# Editing a nanobody against a rhodanese domain

The target is a rhodanese domain-containing protein from Diptera.

Target sequence: MVTENIHIPVIRENSINAGSNDVIDLTKFVTYEEIKELPSYPAKMLIDVREPKELEETGRIPTSINIPLKQVAEKLSLDFSSDNFKTLFQREKPTVDTEIIFYCKIGARSQSATDLCYKLGYKNVKNYKGSWMEWAEKEGLKK

Starting nanobody, numbered sequentially along the chain: EVQLVESGGGVVQPGGSLRLSCVASRIDVSTLIIAWYRQTPGNQRDWLATITDNGMTSYADSVKGRFTVSRDNAKNTVYLQMNSLRPEDTALYYCRDLITRYWGQGTLVTVSS

Predicted structure:
């Protein structure tokens, strides 16, 4: 299979090729309403990129798994073992076509994770910009 | 297209230090996400450290505090500084660009008295 010394080229939207240095990266953002409906869409993957201590203090958004931002490049690398991913996160490793949504506390770390994940070859990556602060406010939870 | 070449391996006593180099060609190292791995015979490659294109670093628990990854864009090189080396650090060390998934050929580190 294609695994060892064979590269799958990373396909990314290169803003330079769009003819303007000001090309807006149309990063797909996800609304609170879309996040609230995620239990009905088990094929989508919600990833909390906060540190585990933050989750211990506040909780997490339902359906999410926790991959701290500093681990995203390694854990979502296409070479990271699918078996190890399932063991660590109790979820199947996403494919390059899986809709992946990142969140953090305020949307900044999750934007970084979105950019990294796209560079790693994932094609359908989104940022819940409102993140934990918005979720907690609308759900009446500890921020 | 991307080529990564490791160097700097050698024989060192326990407690010693080595600095490994990962030199990139045909692409600016500043655009890569470089990870270091090591492998002992008969085992899978173990992840050690990553430096992203924007300079964020991360480390496996087994090397945190002893190993430091850094980048010198002028030399198109990523370094792995290894301090307080132990016999269990003996391995073949590789760098890898996580975007293109290309492996270097490895450099041998032996820690022995």
């Amino acid at each position: 299979m294609v695994t060892e010394n064979i590269h799958i080229p990373v396909i990314r939207e290169n803003s330079i090729n769009a003819g303007s240095n000001d090309v807006i990266d149309l990063t797909k953002f996800v609304t609170y309403e879309e996040i609230k409906e995620l239990p009905s869409y088990p094929a989508k993957m919600l990833i909390d990129v906060r540190e585990p201590k933050e989750l211990e203090e506040t909780g997490r958004i339902p359906t999410s798994i926790n991959i701290p931002l500093k681990q995203v490049a390694e854990k979502l690398s296409l070479d990271f073992s699918s078996d190890n991913f399932k063991t660590l996160f109790q979820r199947e490793k996403p494919t390059v076509d899986t809709e992946i949504i990142f969140y953090c506390k305020i949307g900044a770390r999750s934007q970084s994770a979105t950019d990294l994940c796209y560079k790693l070859g994932y094609k359908n990556v989104k940022n819940y910009k409102g993140s934990w602060m918005e979720w907690a406010e609308k759900e009446g939870l500890k921020k | 297209e991307v080529q990564l070449v490791e160097s700097g391996g050698g024989v060192v006593q326990p407690g010693g230090s080595l600095r490994l180099s990962c030199v990139a060609s045909r692409i600016d190292v500043s655009t890569l996400i470089i990870a270091w791995y090591r492998q002992t015979p008969g085992n899978q490659r173990d992840w050690l450290a990553t430096i992203t294109d924007n300079g964020m670093t991360s480390y496996a628990d087994s090397v945190k505090g002893r190993f430091t990854v850094s980048r010198d864009n002028a030399k198109n090189t990523v370094y792995l500084q290894m301090n307080s080396l132990r016999p269990e650090d003996t391995a073949l060390y590789y760098c890898r660009d996580l975007i293109t998934r290309y492996w270097g050929q490895g450099t041998l580190v032996t820690v022995s008295s």

Every structure and outcome here is a computed prediction, not a measurement.

## Thr52→Met + Leu98→Phe + Arg101→Trp

The binder's Thr52 rests on target Leu116, Leu98 on Ala73 and Ser77, and Arg101 on Leu78 and Asp79, forming a salt bridge with the latter. What do these edits do to predicted affinity?

They lower it sharply. No reliable complex emerges, perhaps because added bulk crowds the interface while a charge pair disappears.

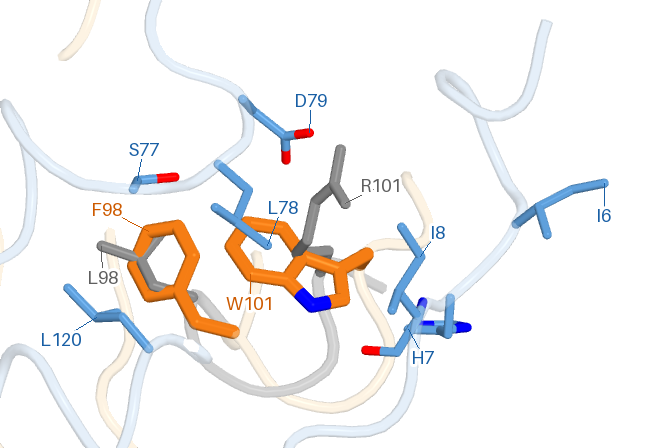
Arg101→Trp and Leu98→Phe on the earlier pose near target Ser77, Leu78 and Asp79, with old side chains gray, new ones orange and target residues blue. Each close-up shows one of several predicted models, with close polar atoms joined by dashes; the discussion ignores those that don't recur across predictions.

## Thr52→Lys + Asp53→Gly + Leu98→Val

In the binder's CDR2, Thr52 meets target Leu116 and Asp53 pairs with Lys119; in CDR3, Leu98 covers Ala73 and Ser77. Verdict on this mutant?

Strongly detrimental to predicted binding. Its placement is uncertain. Removing an acid and adding a lysine near target Lys119 may turn attraction into repulsion.

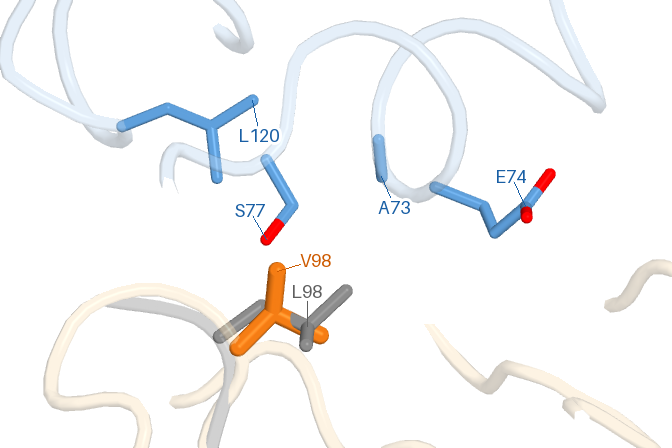
Leu98→Val on the earlier pose, near target Ala73 and Ser77.

## Met56→Ile + Thr57→Leu + Ser58→Gly

The binder's Met56 lies against target Leu69 and Lys70. Thr57 grazes Lys70, while Ser58 presses against it and hydrogen-bonds to its backbone. Do these CDR2 edits hurt binding?

No, they are predicted to help, and this becomes the best design so far. Ile56 keeps both contacts, while Leu57 and Gly58 only brush Lys70. A less flexible hydrophobic side chain at 56, or extra room at 58, may outweigh the lost hydrogen bond.

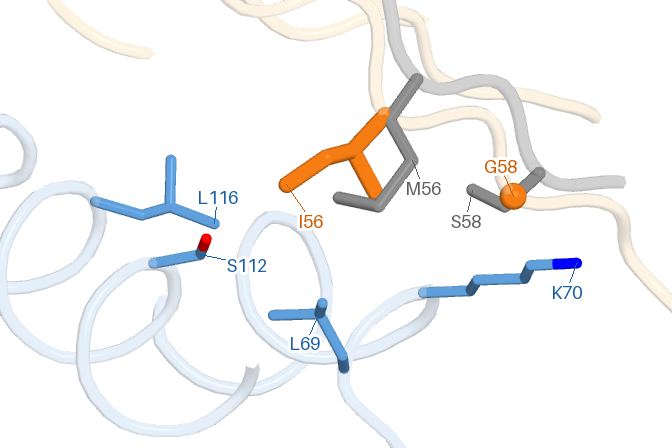
Met56→Ile and Ser58→Gly beside target Leu69 and Lys70.

## Thr100→Asn

Thr100, in the binder's CDR3, has no lasting target contact. What does this edit do to predicted affinity?

Nothing meaningful, and it is not kept. Asn100 also stays clear of the target. Binder Ile99 gains contact with target Lys119 while Arg101 loses its salt bridge to Asp79, changes that may cancel.

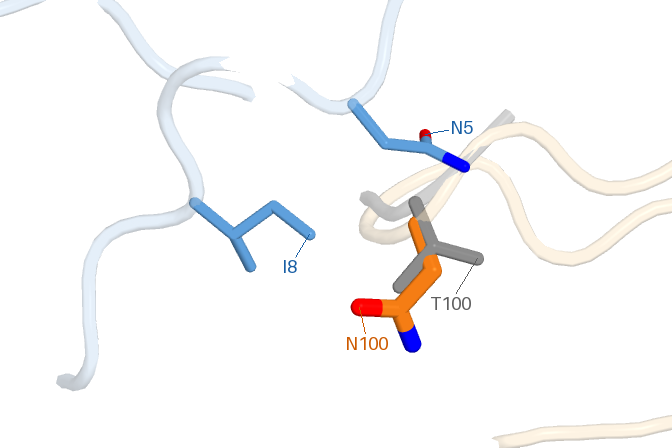
Thr100→Asn near target Asn5 and Ile8, with the old binder on the new pose.

## Thr52→Asn + Leu57→Val + Arg96→Tyr

The binder's Thr52 touches target Leu116, Leu57 skims Lys70, and Arg96 forms a salt bridge with Asp79. Verdict on these edits?

Highly detrimental in the prediction, with no dependable binding arrangement. Asparagine may be too polar for Leu116, and tyrosine may fit poorly beside Asp79.

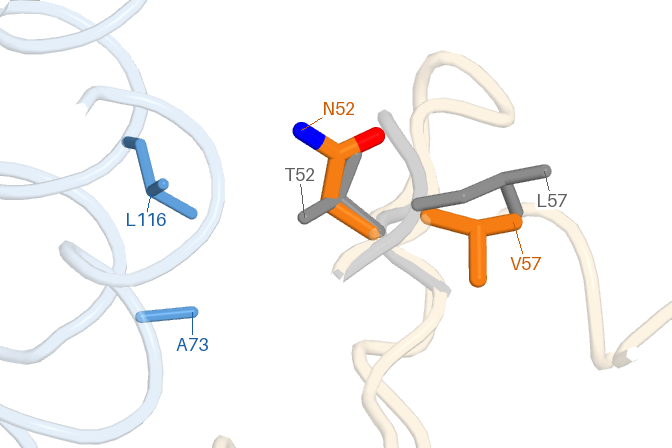
Thr52→Asn and Leu57→Val on the earlier pose, with target Ala73 and Leu116.

## Thr50→Phe + Leu57→Trp + Leu98→Trp

The binder's Thr50 lightly touches target Ala73 and Glu74, Leu57 grazes Lys70, and Leu98 sits on Ala73 and Ser77. Do these aromatic replacements hurt predicted binding?

Yes, badly. The binder finds no convincing position. Residues 50 and 98 both face Ala73, where large rings may not fit.

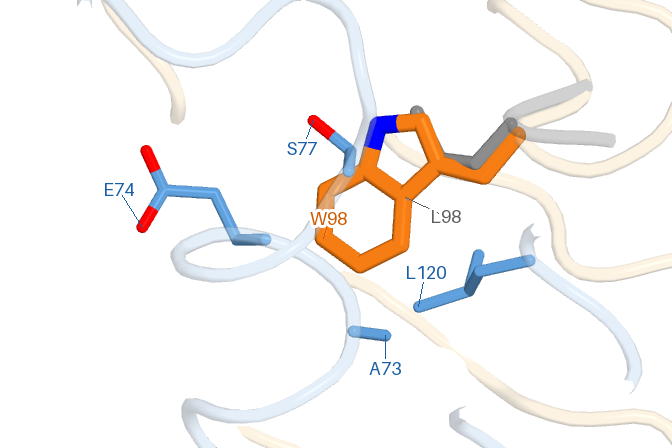
Leu98→Trp on the earlier pose, near target Ala73, Glu74 and Ser77.

## Asp53→Glu + Arg96→Tyr + Leu98→Thr

The binder's Asp53 and Arg96 pair with target Lys119 and Asp79 respectively, and Leu98 lies over Ala73 and Ser77. What happens to predicted affinity?

It falls steeply, and the new contacts cannot be trusted. Glutamate keeps the negative charge, but tyrosine gives up a salt bridge and threonine offers less hydrophobic surface; any of the edits could be responsible.

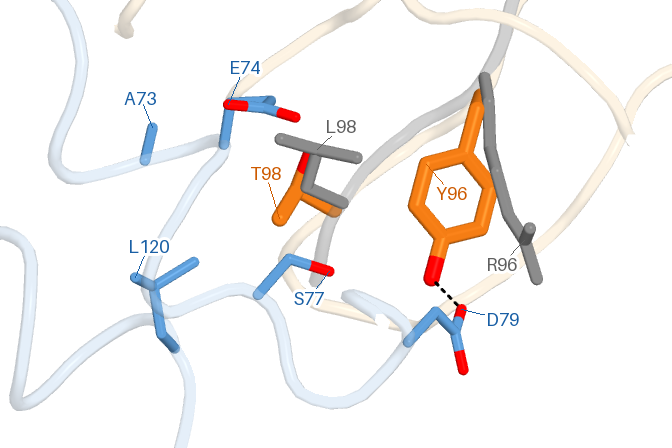
Leu98→Thr and Arg96→Tyr near target Ala73, Ser77 and Asp79.

## Val29→Ile + Asn54→Ser + Thr100→Asn

The binder's Val29, in CDR1, and Thr100 make no steady target contact, while Asn54 brushes target Lys119. Verdict on this combination?

Beneficial for predicted binding, so all three edits carry forward. None of the new residues holds a contact, though binder Ile99 again settles against Lys119. Since Thr100→Asn alone was neutral, the other edits probably contribute, perhaps through loop shape.

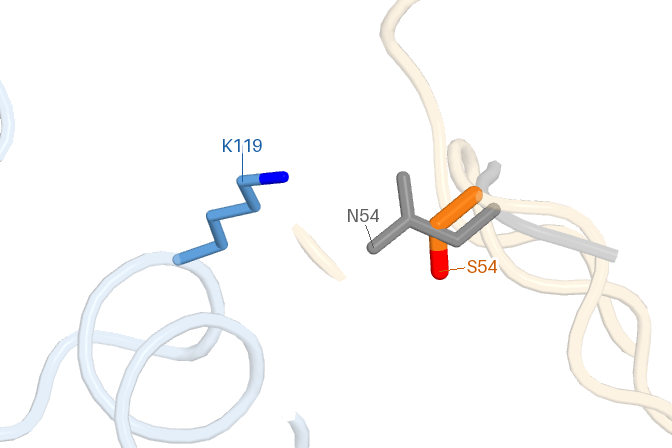
Asn54→Ser near target Lys119.

## Arg96→His

Arg96, at the base of the binder's CDR3, forms a salt bridge with Asp79 in a target loop. Does this edit hurt binding?

No, it helps in the prediction, giving a new best design so far. His96 hydrogen-bonds to Asp79. Binder Arg101 already supplies a positive charge there, so a compact polar partner may fit better than a second long arginine.

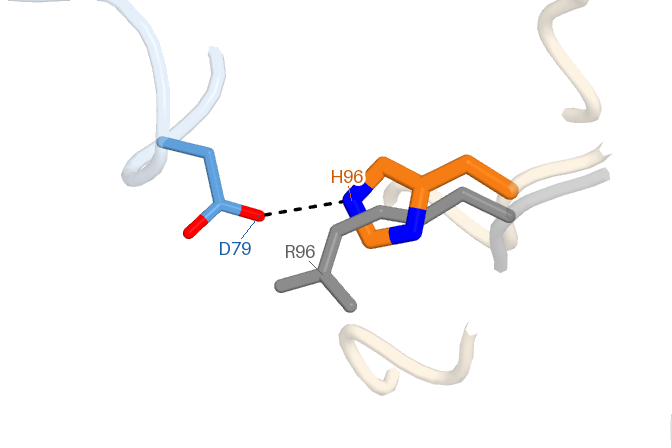
Arg96→His beside target Asp79.

## Ile33→Val + His96→Asn + Ile99→Leu

The binder's Ile33 grazes target Ala73, Leu116 and Leu120, His96 bonds to Asp79, and Ile99 leans on Lys119. What do these edits do to predicted affinity?

They reduce it greatly, leaving no credible complex. The swaps are chemically mild, so exact shape and reach may matter at one or more of these positions.

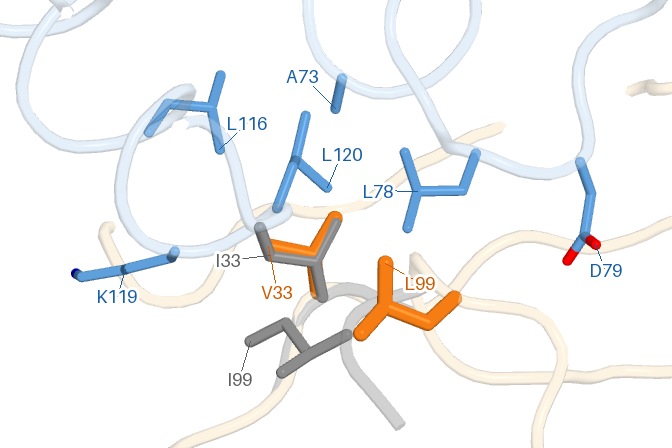
Ile99→Leu and Ile33→Val on the earlier pose, near target Leu116, Lys119 and Leu120.

## Thr50→Val + Leu57→Phe + Gly58→Tyr

The binder's Thr50 skims target Ala73 and Glu74, while Leu57 and Gly58 skim Lys70. Verdict on these CDR2 edits?

Detrimental to predicted binding. The binder shifts: Val50 meets Ala73, Phe57 loses touch, and Tyr58 covers Leu69 and Lys70. Binder Asp61 gains a salt bridge to Lys70, Leu98 reaches Leu120 and Arg101 presses on Asp79. However, Ile56 loses both its partners and Thr52 leaves Leu116, suggesting that the tyrosine displaces better packing.

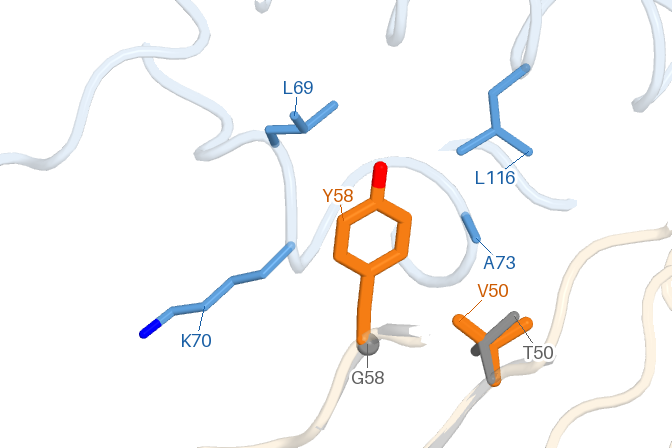
Gly58→Tyr and Thr50→Val near target Leu69, Lys70 and Ala73, with the old binder on the new pose.

## Ile33→Asp + Ile99→Val + Arg101→Lys

The binder's Ile33 borders target Ala73, Leu116 and Leu120, Ile99 contacts Lys119, and Arg101 touches Leu78 and pairs with Asp79. Do these edits hurt predicted binding?

Yes, severely. No trustworthy arrangement results. Aspartate puts a charge beside a hydrophobic patch, a likely cost, and the shorter CDR3 side chains may add to it.

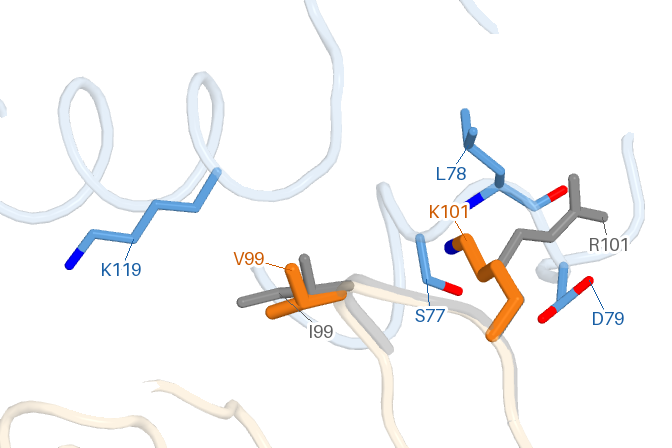
Arg101→Lys and Ile99→Val on the earlier pose, near target Leu78, Asp79 and Lys119.

## Gly58→Arg

The binder's Gly58 makes only glancing contact with target Lys70. What does this edit do to predicted affinity?

It lowers it drastically, and the binder has no well-defined placement. Arginine probably crowds this spot, and its charge may also repel Lys70.

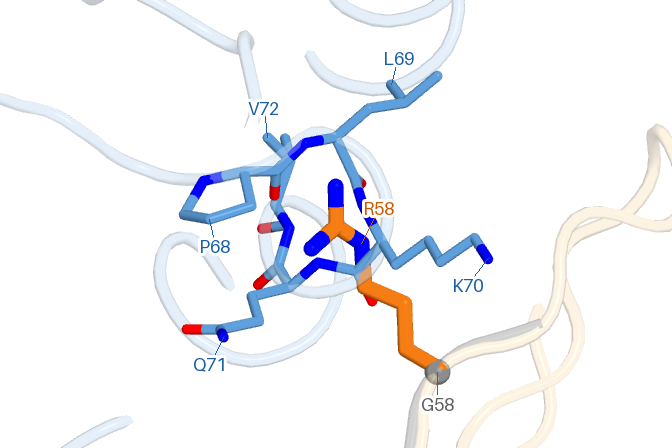
Gly58→Arg on the earlier pose, near target Leu69, Lys70 and Gln71.

## Ile56→Met + Leu57→Thr + Asn100→Thr

The binder's Ile56 rests on target Leu69 and Lys70, Leu57 grazes Lys70, and Asn100 has no steady partner. Verdict on restoring the starting residues?

Detrimental, as modelled. The restored residues make the same contacts, and binder Arg101 adds packing against Asp79, so contacts do not explain the decline. With Gly58 retained, the result suggests that at least one of Ile56, Leu57 and Asn100 is useful.

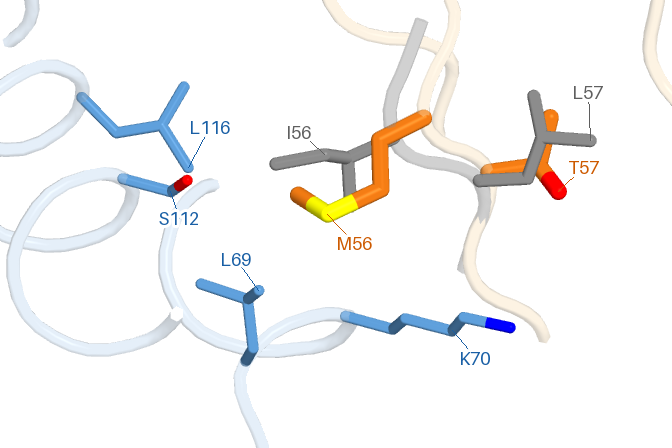
Ile56→Met and Leu57→Thr near target Leu69 and Lys70.

## Gly58→Phe + Leu98→Lys + Arg101→Lys

The binder's Gly58 brushes target Lys70, Leu98 covers Ala73 and Ser77, and Arg101 meets Leu78 and pairs with Asp79. Do these edits hurt predicted binding?

Yes, greatly. Phe58 takes over Leu69 and Lys70 from Ile56, much as tyrosine did. Lys98 only grazes its surroundings, and Lys101 touches Asp79 without a salt bridge. In the binder's framework, Trp47 moves from Glu74 to Lys70, and Asp61 pairs with Lys70. These gains apparently cannot replace what is lost.

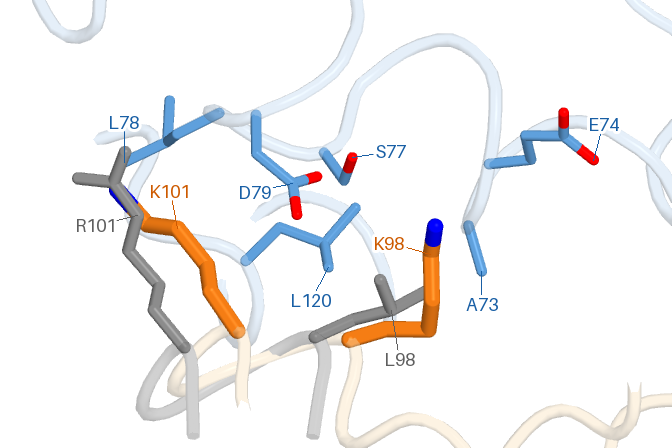
Leu98→Lys and Arg101→Lys near target Ala73, Ser77, Leu78 and Asp79.

## Thr31→Ile + Leu57→Thr + His96→Arg

The binder's Thr31 has no regular target contact, Leu57 skims target Lys70, and His96 hydrogen-bonds to Asp79. What happens to predicted affinity?

It drops. Ile31 stays out of contact, Thr57 still skims Lys70, and Arg96 regains its salt bridge. This fits the earlier preference for histidine, though the other edits may share the cost.

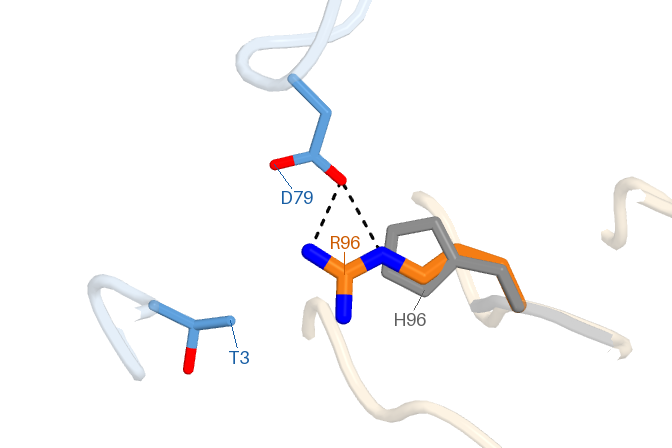
His96→Arg near target Asp79, with the old binder on the new pose.

## Gly58→Thr

The binder's Gly58 sits just within reach of target Lys70. Verdict on this edit?

Very detrimental to predicted binding. Thr58 packs against Lys70 and hydrogen-bonds to its backbone, as the original serine did, so the contacts alone give no explanation. Glycine may allow a closer approach or a backbone shape that other residues disfavor.

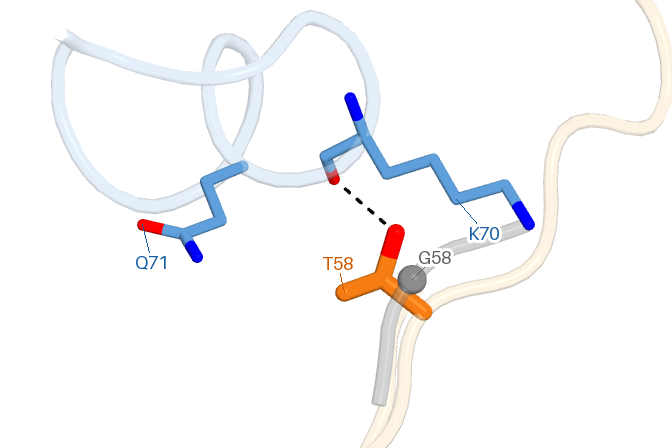
Gly58→Thr beside target Lys70 and Gln71.

## What the predictions favor

The best design overall carries Val29→Ile + Asn54→Ser + Met56→Ile + Thr57→Leu + Ser58→Gly + Arg96→His + Thr100→Asn. Its predicted binding is far better than the starting nanobody's, and its interface is modelled with confidence.

Final sequence: EVQLVESGGGVVQPGGSLRLSCVASRIDISTLIIAWYRQTPGNQRDWLATITDSGILGYADSVKGRFTVSRDNAKNTVYLQMNSLRPEDTALYYCHDLINRYWGQGTLVTVSS

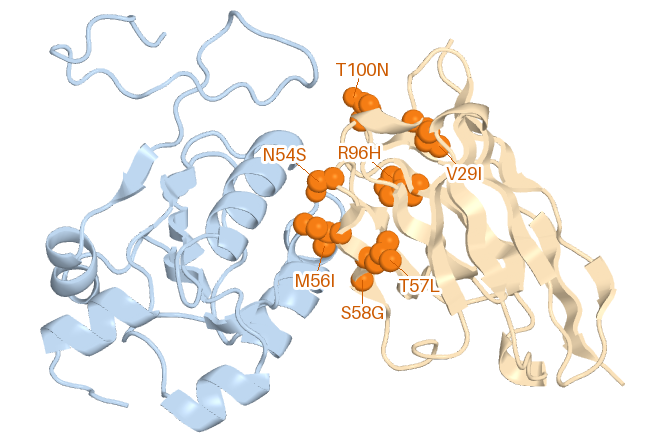
The final complex, with the target pale blue, the binder pale orange and side chains that differ from the start as orange spheres.

The predictions favor moderately sized side chains against the target's helices: binder Ile56 on Leu69 and Lys70, Thr52 on Leu116, Ile99 on Lys119, and Leu98 spanning Ala73 and the loop residue Ser77. Framework Trp47 rests on Glu74. Target Lys119 also takes an acidic partner, binder Asp53, while target Asp79 is best served by a hydrogen bond from His96 and a salt bridge from Arg101, which also covers Leu78.

Single edits give the clearest guidance: histidine over arginine at binder position 96, and glycine over arginine or threonine at 58. Combined edits argue, less directly, against rings at 58, a charge at 33, and replacing Thr52, Leu98 or Arg101. Above all, the predictions favor leaving room beside target Lys70, even at the price of a hydrogen bond.